The target is a bacterial esterase: MHLFYLHGFASSAKSTKAMWLAERLRPLGLPLHCPDFNEPEFKTITTSRMIGQVDNAIARLSGGPVVLIGSSLGGFVAWHAAARQSFEAAARSPITQLILLAPALDFGTNRRMGTVGVEQWRDDGHLDIVHHAFGEHRQVGYELYADAAQYDSFSIQDGPSTIIFQGRLDDAVEPVMVERFARSRSYVECCLLDDGHQLHDSLDTIWDRITTFLGLKGSR

The starting design is a 68-residue minibinder: GEWTRETAKAYQKEYREALAIYEKKIAETEEALKKDPNNPKLQKKLKSLQKTYFRLFVFLYVFYNEDD

Computed backbone of the complex, before any changes:
């Protein structure tokens, strides 16, 4: 069993959730693989590039089942890496389970940001952001938006066994959207938690459910 | 760093509050434009509000560190 943690936008393998999971998986002999989606160049990040990085990492394995743990944008990537529309790619995928944390499943189809700003982003080719927490400029290419539009999570009905953890107070990823995704898919379980987008108050509950989901309850 | 997470949380709360205010202002301006569709002052106001809304929204959804 190979476990991958797919981080969200502007995050890393050192996130609170990634480190918390890695600490608990390590005594079980289950190292957590954390691809760096900021490589090779942050500005050119796209959903397709992130999926390709997951595929390449899996292709280097000698075999065995793969579990993807995806957070937010990483959850969107995890879904599309596993539940591809390509017949041949899906048939070859060793991805057998998904664990999704506050997954941004409507990232490619969400229209809440409107059109005016997106048109400016397209015309400029990139979007300058001020990362208020760090006081740093970052640029992200319009291709992130344009590429994501080809991915509609709801248009794909078949996928691997999936558990979703979603905060009821999450205003970045809407719980109603996540519940709608899960309701139409018998292989998807949605665990709603009294928490926000970060899920930091729910980690013990999430771990308990993950150990049951992966069949690790007899392990310490 | 650690101080950056605390600063980000403070800005996140302010951005959520501002987003709600801008949603209301956009809706009010759109209603005014239904009654006066070719008013250049209202058209410019709406575009300015929508640009600000976009930046607040993108901060909350795309570029906010989701794995803190």
């Amino acid at each position: 069993m190979h476990l991958f943690y797919l981080h969200g936008f502007a995050s890393s393998a050192k996130s609170t959730k990634a480190m918390w999971l890695a600490e608990r998986l390590r005594p079980l002999g289950l190292p957590l693989h954390c691809p760096d989606f900021n490589e090779p160049e942050f500005k050119t990040i796209t959903t397709s590039r992130m999926i390709g990085q997951v595929d390449n990492a899996i292709a280097r394995l000698s075999g065995g089942p793969v579990v993807l743990i995806g957070s937010s944008l990483g959850g969107f990537v995890a879904w599309h890496a596993a539940a591809r529309q390509s017949f041949e790619a899906a048939a070859r995928s060793p991805i057998t389970q998904l664990i999704l944390l506050a997954p941004a499943l409507d990232f490619g189809t969400n229209r809440r940001m409107g059109t005016v700003g997106v048109e400016q982003w397209r015309d400029d080719g990139h979007l300058d952001i001020v990362h208020h927490a760090f006081g740093e400029h970052r640029q992200v290419g319009y291709e992130l938006y344009a590429d994501a539009a080809q991915y509609d999570s709801f248009s794909i009905q078949d996928g691997p066994s999936t558990i979703i953890f979603q905060g009821r107070l999450d205003d970045a990823v809407e719980p109603v959207m996540v519940e709608r995704f899960a309701r139409s898919r018998s292989y998807v379980e949605c665990c709603l938690l009294d928490d926000g987008h970060q899920l930091h108050d729910s980690l013990d509950t999430i771990w308990d459910r993950i150990t049951t989901f992966l069949g690790l309850k007899g392990s310490r | 760093g650690e101080w950056t997470r605390e600063t980000a949380k403070a800005y996140q709360k302010e951005y959520r509050e501002a987003l709600a205010i801008y949603e209301k202002k956009i809706a009010e301006t759109e209603e005014a434009l239904k009654k006066d569709p070719n008013n250049p002052k209202l058209q410019k106001k709406l575009k300015s509000l929508q640009k600000t809304y976009f930046r607040l929204f993108v901060f909350l959804y795309v570029f906010y560190n989701e794995d803190d």

Nothing here is measured in a lab: every structure and every effect is a computed prediction.

What is the effect of E66→D/D68→A at the binder's C-terminal end, where E66 hydrogen-bonds to target S72 and the backbone of D68 to target Q198?

Result: The pair is computed to be unfavorable, so the starting design remains the incumbent, the best so far. The variant cannot be placed on the target with confidence. The shorter aspartate may fall short of S72, but the two changes cannot be judged separately.

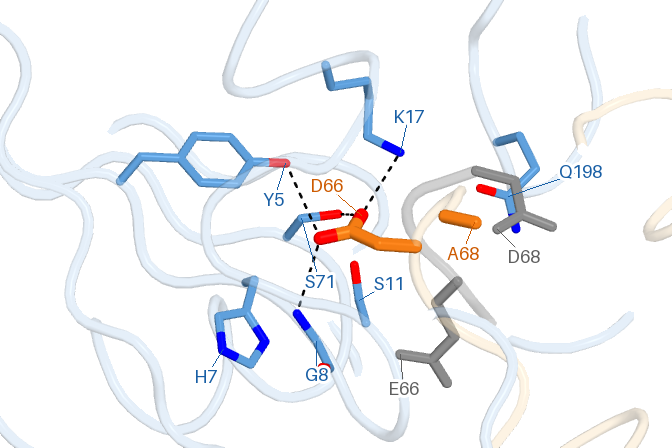
E66→D/D68→A is shown near target S11, K17, S71 and Q198, with old side chains gray, new ones orange and target residues blue. Only one of the repeated predictions is pictured each time, with dashes for its possible hydrogen bonds; the text goes by what most predictions agree on, which may be fewer bonds.

How does Y11→K fare in the binder's first helix, where the tyrosine makes no lasting contact with the target?

Result: Predicted affinity is about the same, and the incumbent stays. Lysine finds no steady partner either, which probably explains the indifference.

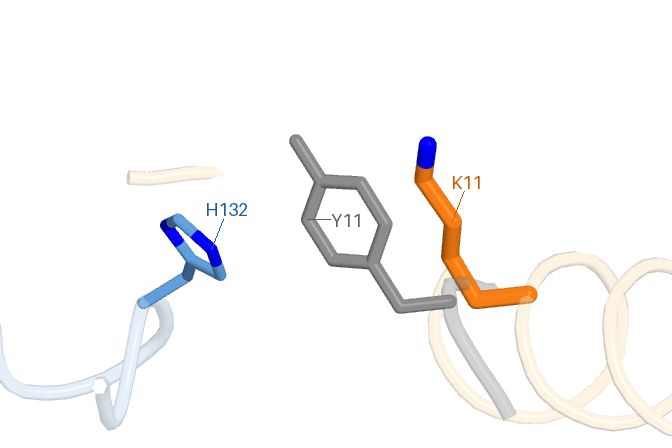
Y11→K is shown with target H132.

What follows from K47→V/N65→V in the second helix, where K47 grazes target V116 and the backbone of N65 hydrogen-bonds to target Q198?

Result: The variant is expected to be a weaker binder and is dropped. No reliable binding arrangement emerges. Valine branches close to the backbone and suits helices poorly, so either change might unsettle this one.

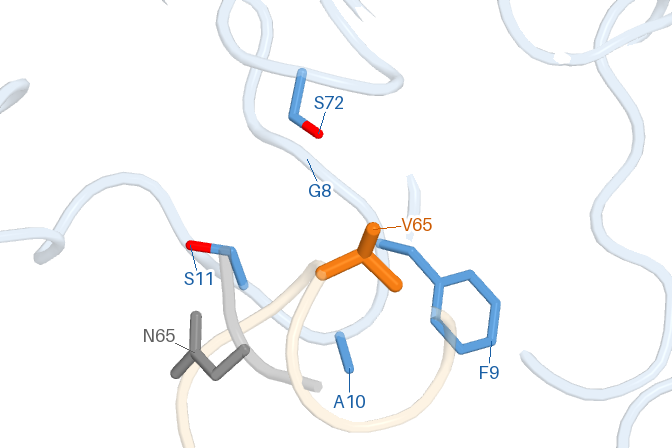
N65→V is shown near target F9, S11 and S72, with the variant laid onto the earlier design's pose.

What does Y61→D do in the second helix, where the tyrosine rests against target A172?

Result: The predicted effect is strongly negative, and tyrosine stays. The binder's placement becomes uncertain. A likely reason is that aspartate removes nonpolar surface and brings a negative charge near target D171 and E174.

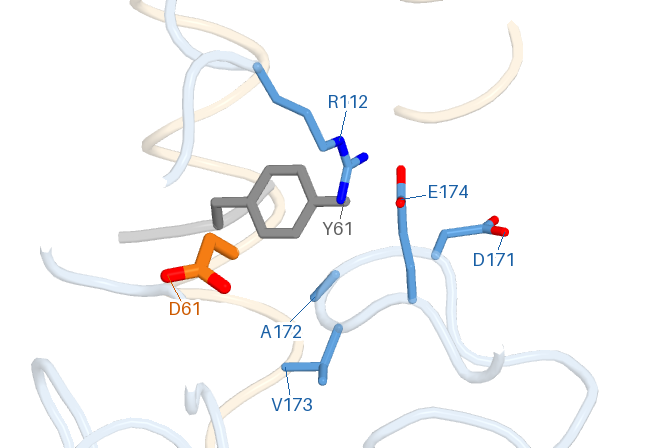
Y61→D is shown with target R112, D171, A172 and E174.

What about Y15→N/F63→I, given that Y15 in the first helix brushes target H132 and F63 in the second lies against target F9, L127, I129 and V140?

Result: The pair is expected to reduce affinity and is set aside. There is no dependable model of the complex. Losing two aromatic rings may cost packing, though neither change can be singled out.

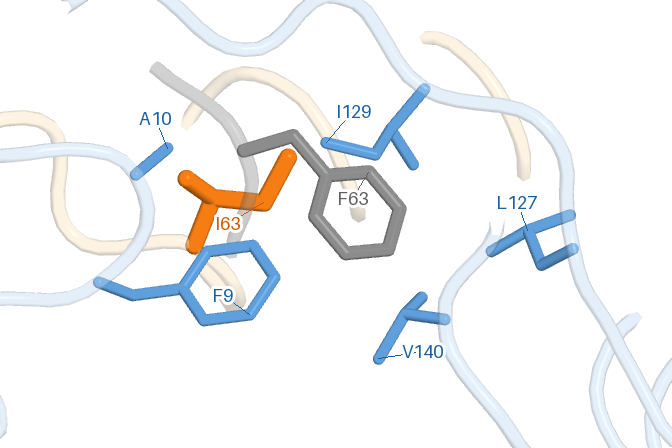
F63→I is shown among target F9, L127, I129 and V140.

How does F54→W/D67→N fare in the second helix? F54 nestles among target M113, G117, V118 and L127, while D67 only skims target S11, S15, T16, K17 and Q198.

Result: Predicted affinity is much lower, and the incumbent holds. The variant has no convincing position on the target. Tryptophan may be too bulky for the space phenylalanine fills, although the lost charge at binder position 67 could also matter.

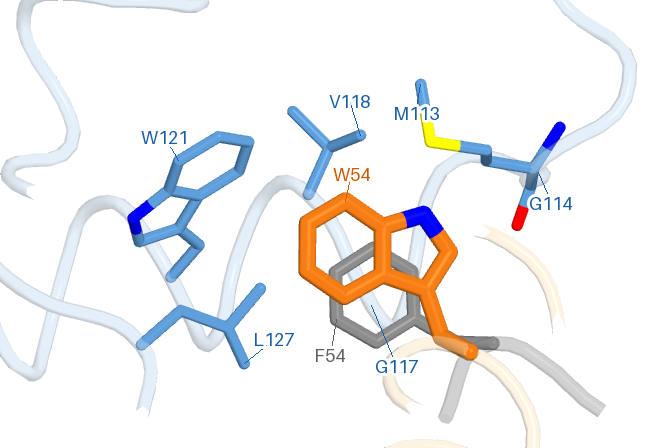
F54→W is shown with target M113, G117, V118, W121 and L127.

What happens with V62→L, at a second-helix position that presses against target F9?

Result: The predicted effect is roughly neutral, so valine stays. Leucine keeps target F9 and also reaches F107, while binder W3 loses contact with target A133. The gain and loss may offset each other.

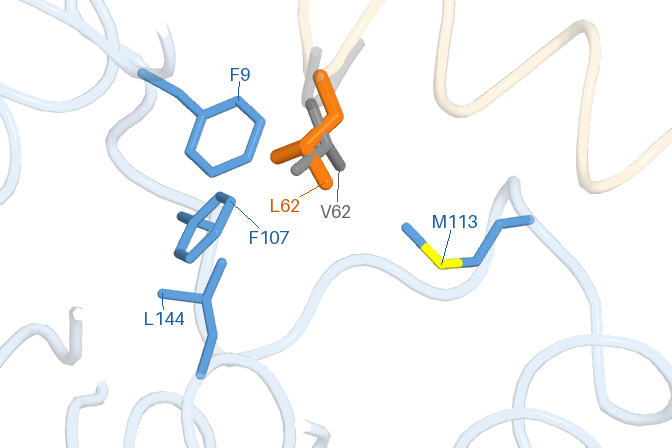
V62→L is shown with target F9, F107, M113 and L144.

What is the effect of K51→L, midway along the second helix, where the lysine lies against target V116?

Result: The change is computed to be strongly favorable, and this variant becomes the incumbent. Leucine still meets V116. Elsewhere, binder Y61 gains packing with target F9, binder F63 with target H132 and binder Y64 with target D171, while binder W3 leaves target A133. A nonpolar, helix-friendly side chain probably suits the target's valine better than a charged one, and the distant gains suggest that the whole helix settles differently.

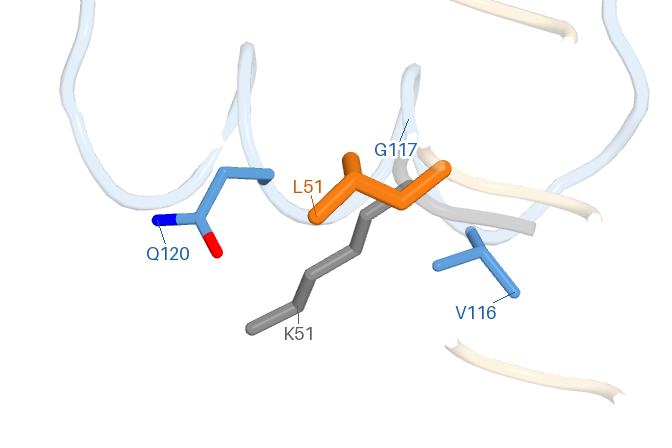
K51→L is shown with target V116, G117 and Q120.

What does D67→Q do at the end of the second helix? In the new incumbent, D67 hydrogen-bonds to the side chain and backbone of target T16, and its own backbone bonds to target Q198 and H200.

Result: Predicted affinity is lower, and aspartate is retained. Glutamine only grazes T16 and H200. Binder N65 gains contacts with target F9 but loses its bond to H197, and packing is lost between binder F54 and target V118 and between binder F63 and target H132. The longer, neutral side chain seems to fit this polar site less well.

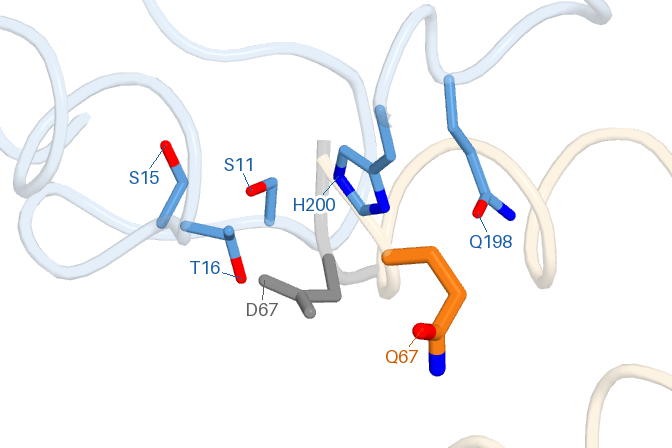
D67→Q is shown with target S15, T16, Q198 and H200.

What follows from K47→F/D67→T, where K47 now leans on target V116 and D67 holds its bonds to target T16, Q198 and H200?

Result: The variant is expected to be a much weaker binder and is discarded. Phenylalanine still meets V116, but threonine has only a glancing contact with T16. Binder Y61 and Y64 lose their packing with target F9 and D171, respectively, and binder E66 loses a bond to the backbone of target H132. Losing the aspartate's bonds is a plausible cause, though K47→F may share responsibility.

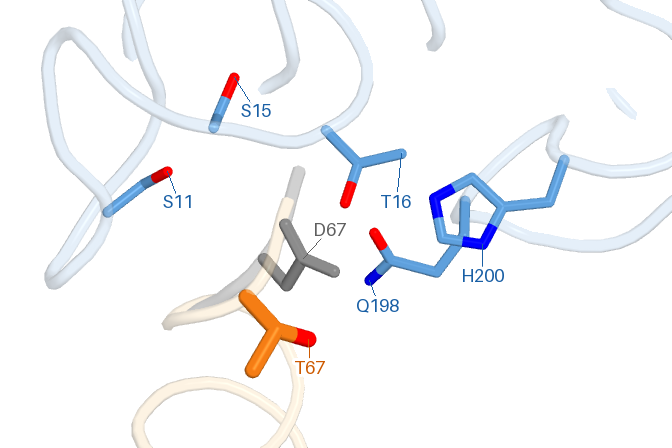
D67→T is shown with target S15, T16, Q198 and H200.

How does F63→P/N65→S fare late in the second helix? Here F63 sits against target H132, and N65 hydrogen-bonds to target S72 and H197 and, through its backbone, to target S11.

Result: The predicted effect is negative, and neither change is kept. Proline lightly touches target F9, A10, H132 and Q198, and serine has no lasting partner. Binder Y61 loses its packing with target F9, and binder Y64 its packing and bond with target D171. Proline may distort the helix, and serine may be too short to replace asparagine's bonds.

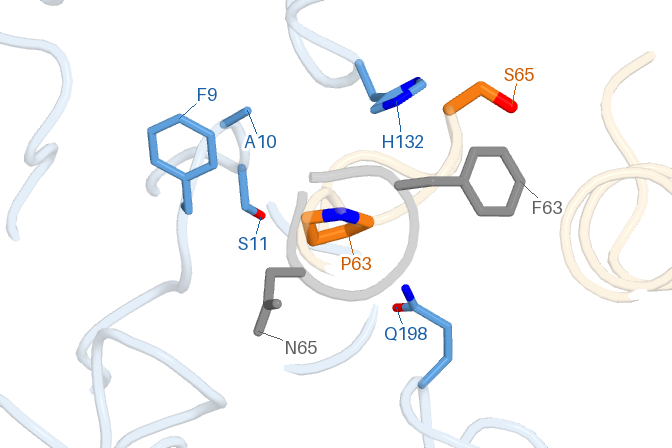
F63→P/N65→S is shown near target F9, S11, H132 and Q198, with the old binder laid onto the new pose.

What happens with F59→Q in the second helix, where the phenylalanine rests on target H132?

Result: The change is expected to enhance affinity, and it joins K51→L in the incumbent. Glutamine lies against target V130 and hydrogen-bonds to its backbone. Binder L51 gains contact with target Q120 and binder F54 with target W121, while binder D67 loses its bond to the backbone of target T16 and binder D68 its bond to target S11. V130 belongs to a strand whose backbone apparently offers a polar partner that an amide can use and a phenyl ring cannot.

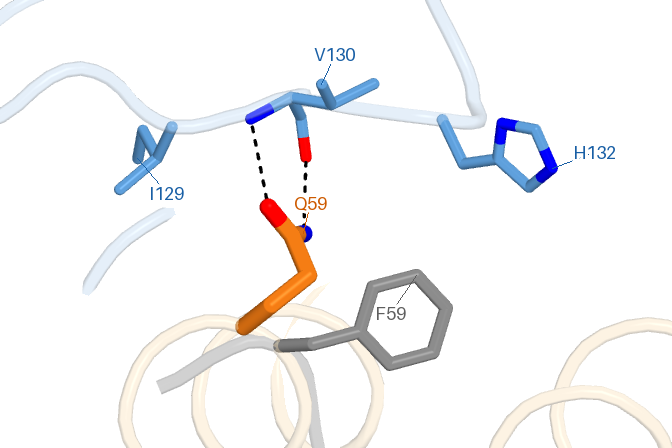
F59→Q is shown with target I129, V130 and H132.

What about T7→Q/Y11→K in the first helix, where T7 has no steady partner and Y11 now lies against target H132?

Result: Predicted affinity is essentially unchanged, and the incumbent stays. Q7 finds no partner, and K11 only brushes H132. Binder K9 gains a salt bridge with target D201 and binder E66 a bond to target H132, while binder R5 parts from target H200 and binder F54 from target W121. These shifts may cancel out.

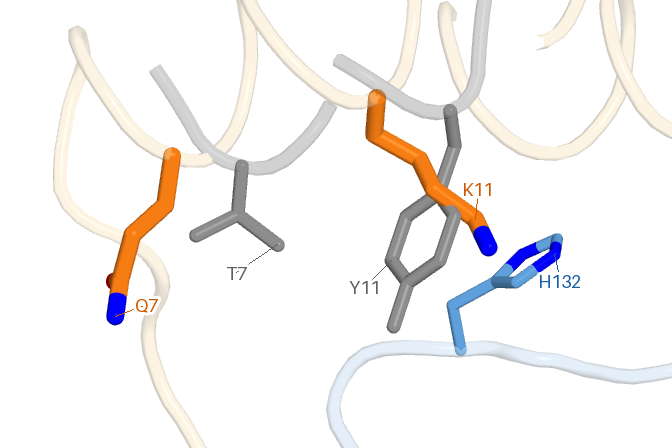
T7→Q/Y11→K is shown with target H132.

What does Y64→L do in the second helix, where the tyrosine hydrogen-bonds to target D171 and packs against D171, A172 and H197?

Result: The change is computed to be about neutral and is not adopted. Leucine keeps the H197 contact and bonds through its backbone to target Q198, and binder D67 regains its bond to the backbone of target T16. This suggests that the tyrosine's hydrogen bond is replaceable.

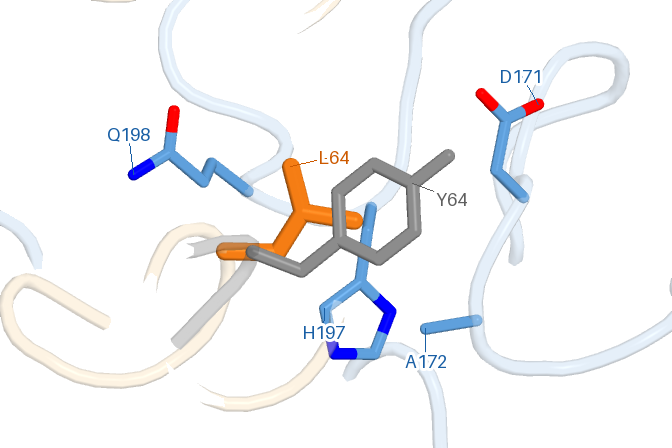
Y64→L is shown with target D171, A172, H197 and Q198.

What is the effect of Y61→I/F63→V in the second helix, where Y61 now packs against target F9 and F63 against target H132?

Result: The variant is expected to be a stronger binder, and both changes enter the incumbent. I61 meets target A172, while V63 only skims target H132 and Q198. Binder Y15 gains a bond to target H132, and binder Y64 and N65 gain packing with target Q198 and S11, respectively. Binder L51, F54 and D68 lose their respective packing with target V116, V118 and S11. Smaller nonpolar side chains may let their neighbors approach the target more closely, but neither change can take the credit alone.

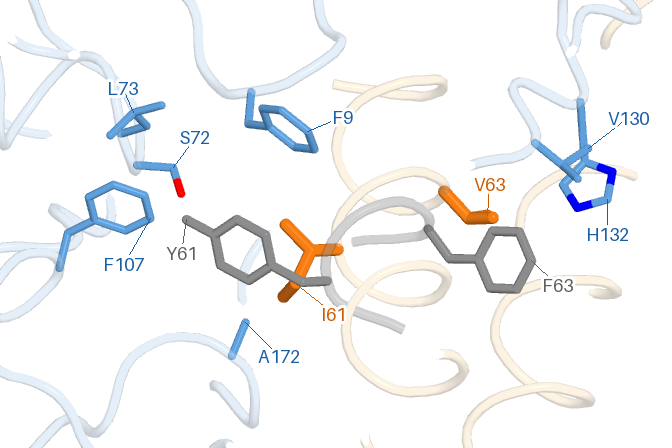
Y61→I/F63→V is shown with target F9, F107, V130, H132 and A172.

How does T7→Q/R16→Q fare in the first helix, where T7 has no lasting contact and R16 now just grazes target D171?

Result: Predicted affinity hardly moves, so the incumbent remains. Q7 stays unengaged, and Q16 hydrogen-bonds to D171. That bond seems to add little, perhaps because it only replaces bonds to water.

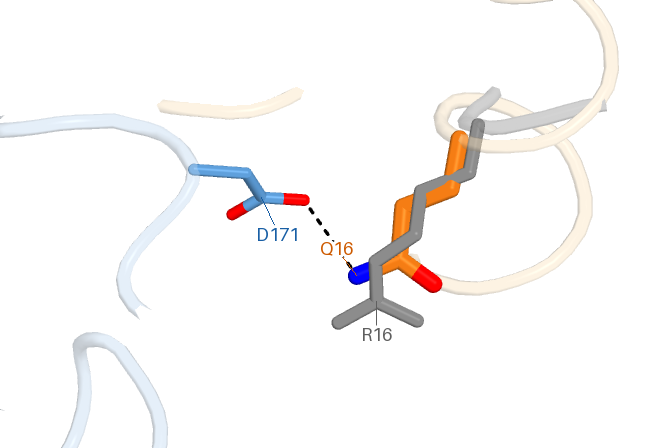
R16→Q is shown with target D171.

What follows from Y15→M/N65→I, one change in each helix? Y15 hydrogen-bonds to target H132, while N65 packs against target F9 and S11, bonding to the backbone of F9 and through its own backbone to S11.

Result: The pair is computed to be unfavorable and is not kept. Methionine has no steady contact, and isoleucine lies against target G8, F9 and S11 without those hydrogen bonds. Binder L51 regains target V116, but binder Q12 loses a bond and Y64 its packing with target Q198, and binder V62 leaves target A10. The missing polar contacts probably matter, though each change's share is unknown.

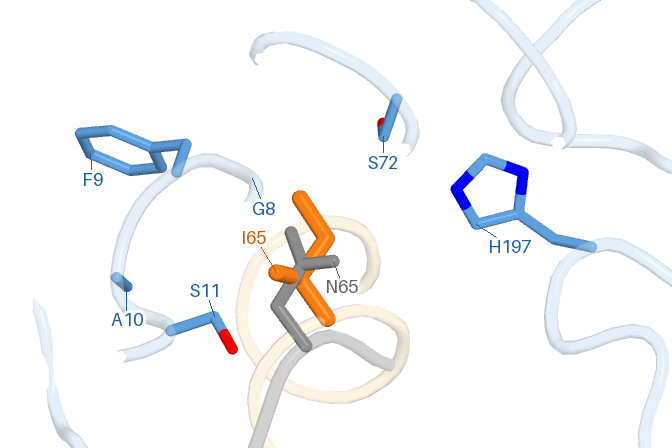
N65→I is shown with target G8, F9, S11, S72 and H197.

The best design overall carries K51→L/F59→Q/Y61→I/F63→V. Its interface is modelled with confidence, and its predicted affinity is much higher than that of the start.

Its sequence is: GEWTRETAKAYQKEYREALAIYEKKIAETEEALKKDPNNPKLQKKLKSLQLTYFRLFVQLIVVYNEDD

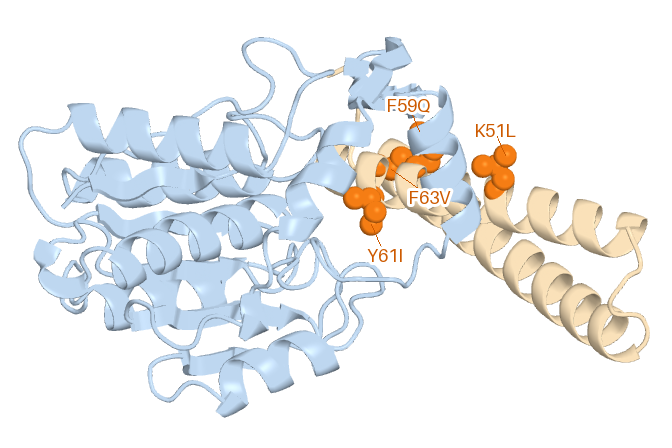
The whole final complex is shown with the target pale blue, the binder pale orange and the side chains that differ from the start as orange spheres.

What does this target want from a binder? The predictions favor an interface carried mainly by the second helix, running from nonpolar packing to a polar tip. Leucine at binder position 51, beside the target helix bearing V116 and Q120, gives the largest predicted gain. Nearby, binder F54 fits among target M113, G117, W121 and L127. Glutamine is favored at binder position 59, where it reaches the backbone of target V130. Modest nonpolar side chains suit positions 61 to 63, with I61 and V63 supported only as a pair, and positions 62 and 64 each tolerate leucine.

At the tip, the predictions favor keeping binder N65 against target F9 and S11, binder E66 by target H131 to A133, binder D68 by target K17, and aspartate at position 67. Of these, only D67 is tested alone. The first helix tolerates the changes tried at positions 7, 11 and 16.

The clearest things to avoid are aspartate at binder position 61 and glutamine at 67. Tryptophan at 54, proline at 63, threonine at 67 and replacements of Y15, K47 or N65 also warrant caution, although each appears only within a pair computed to be unfavorable.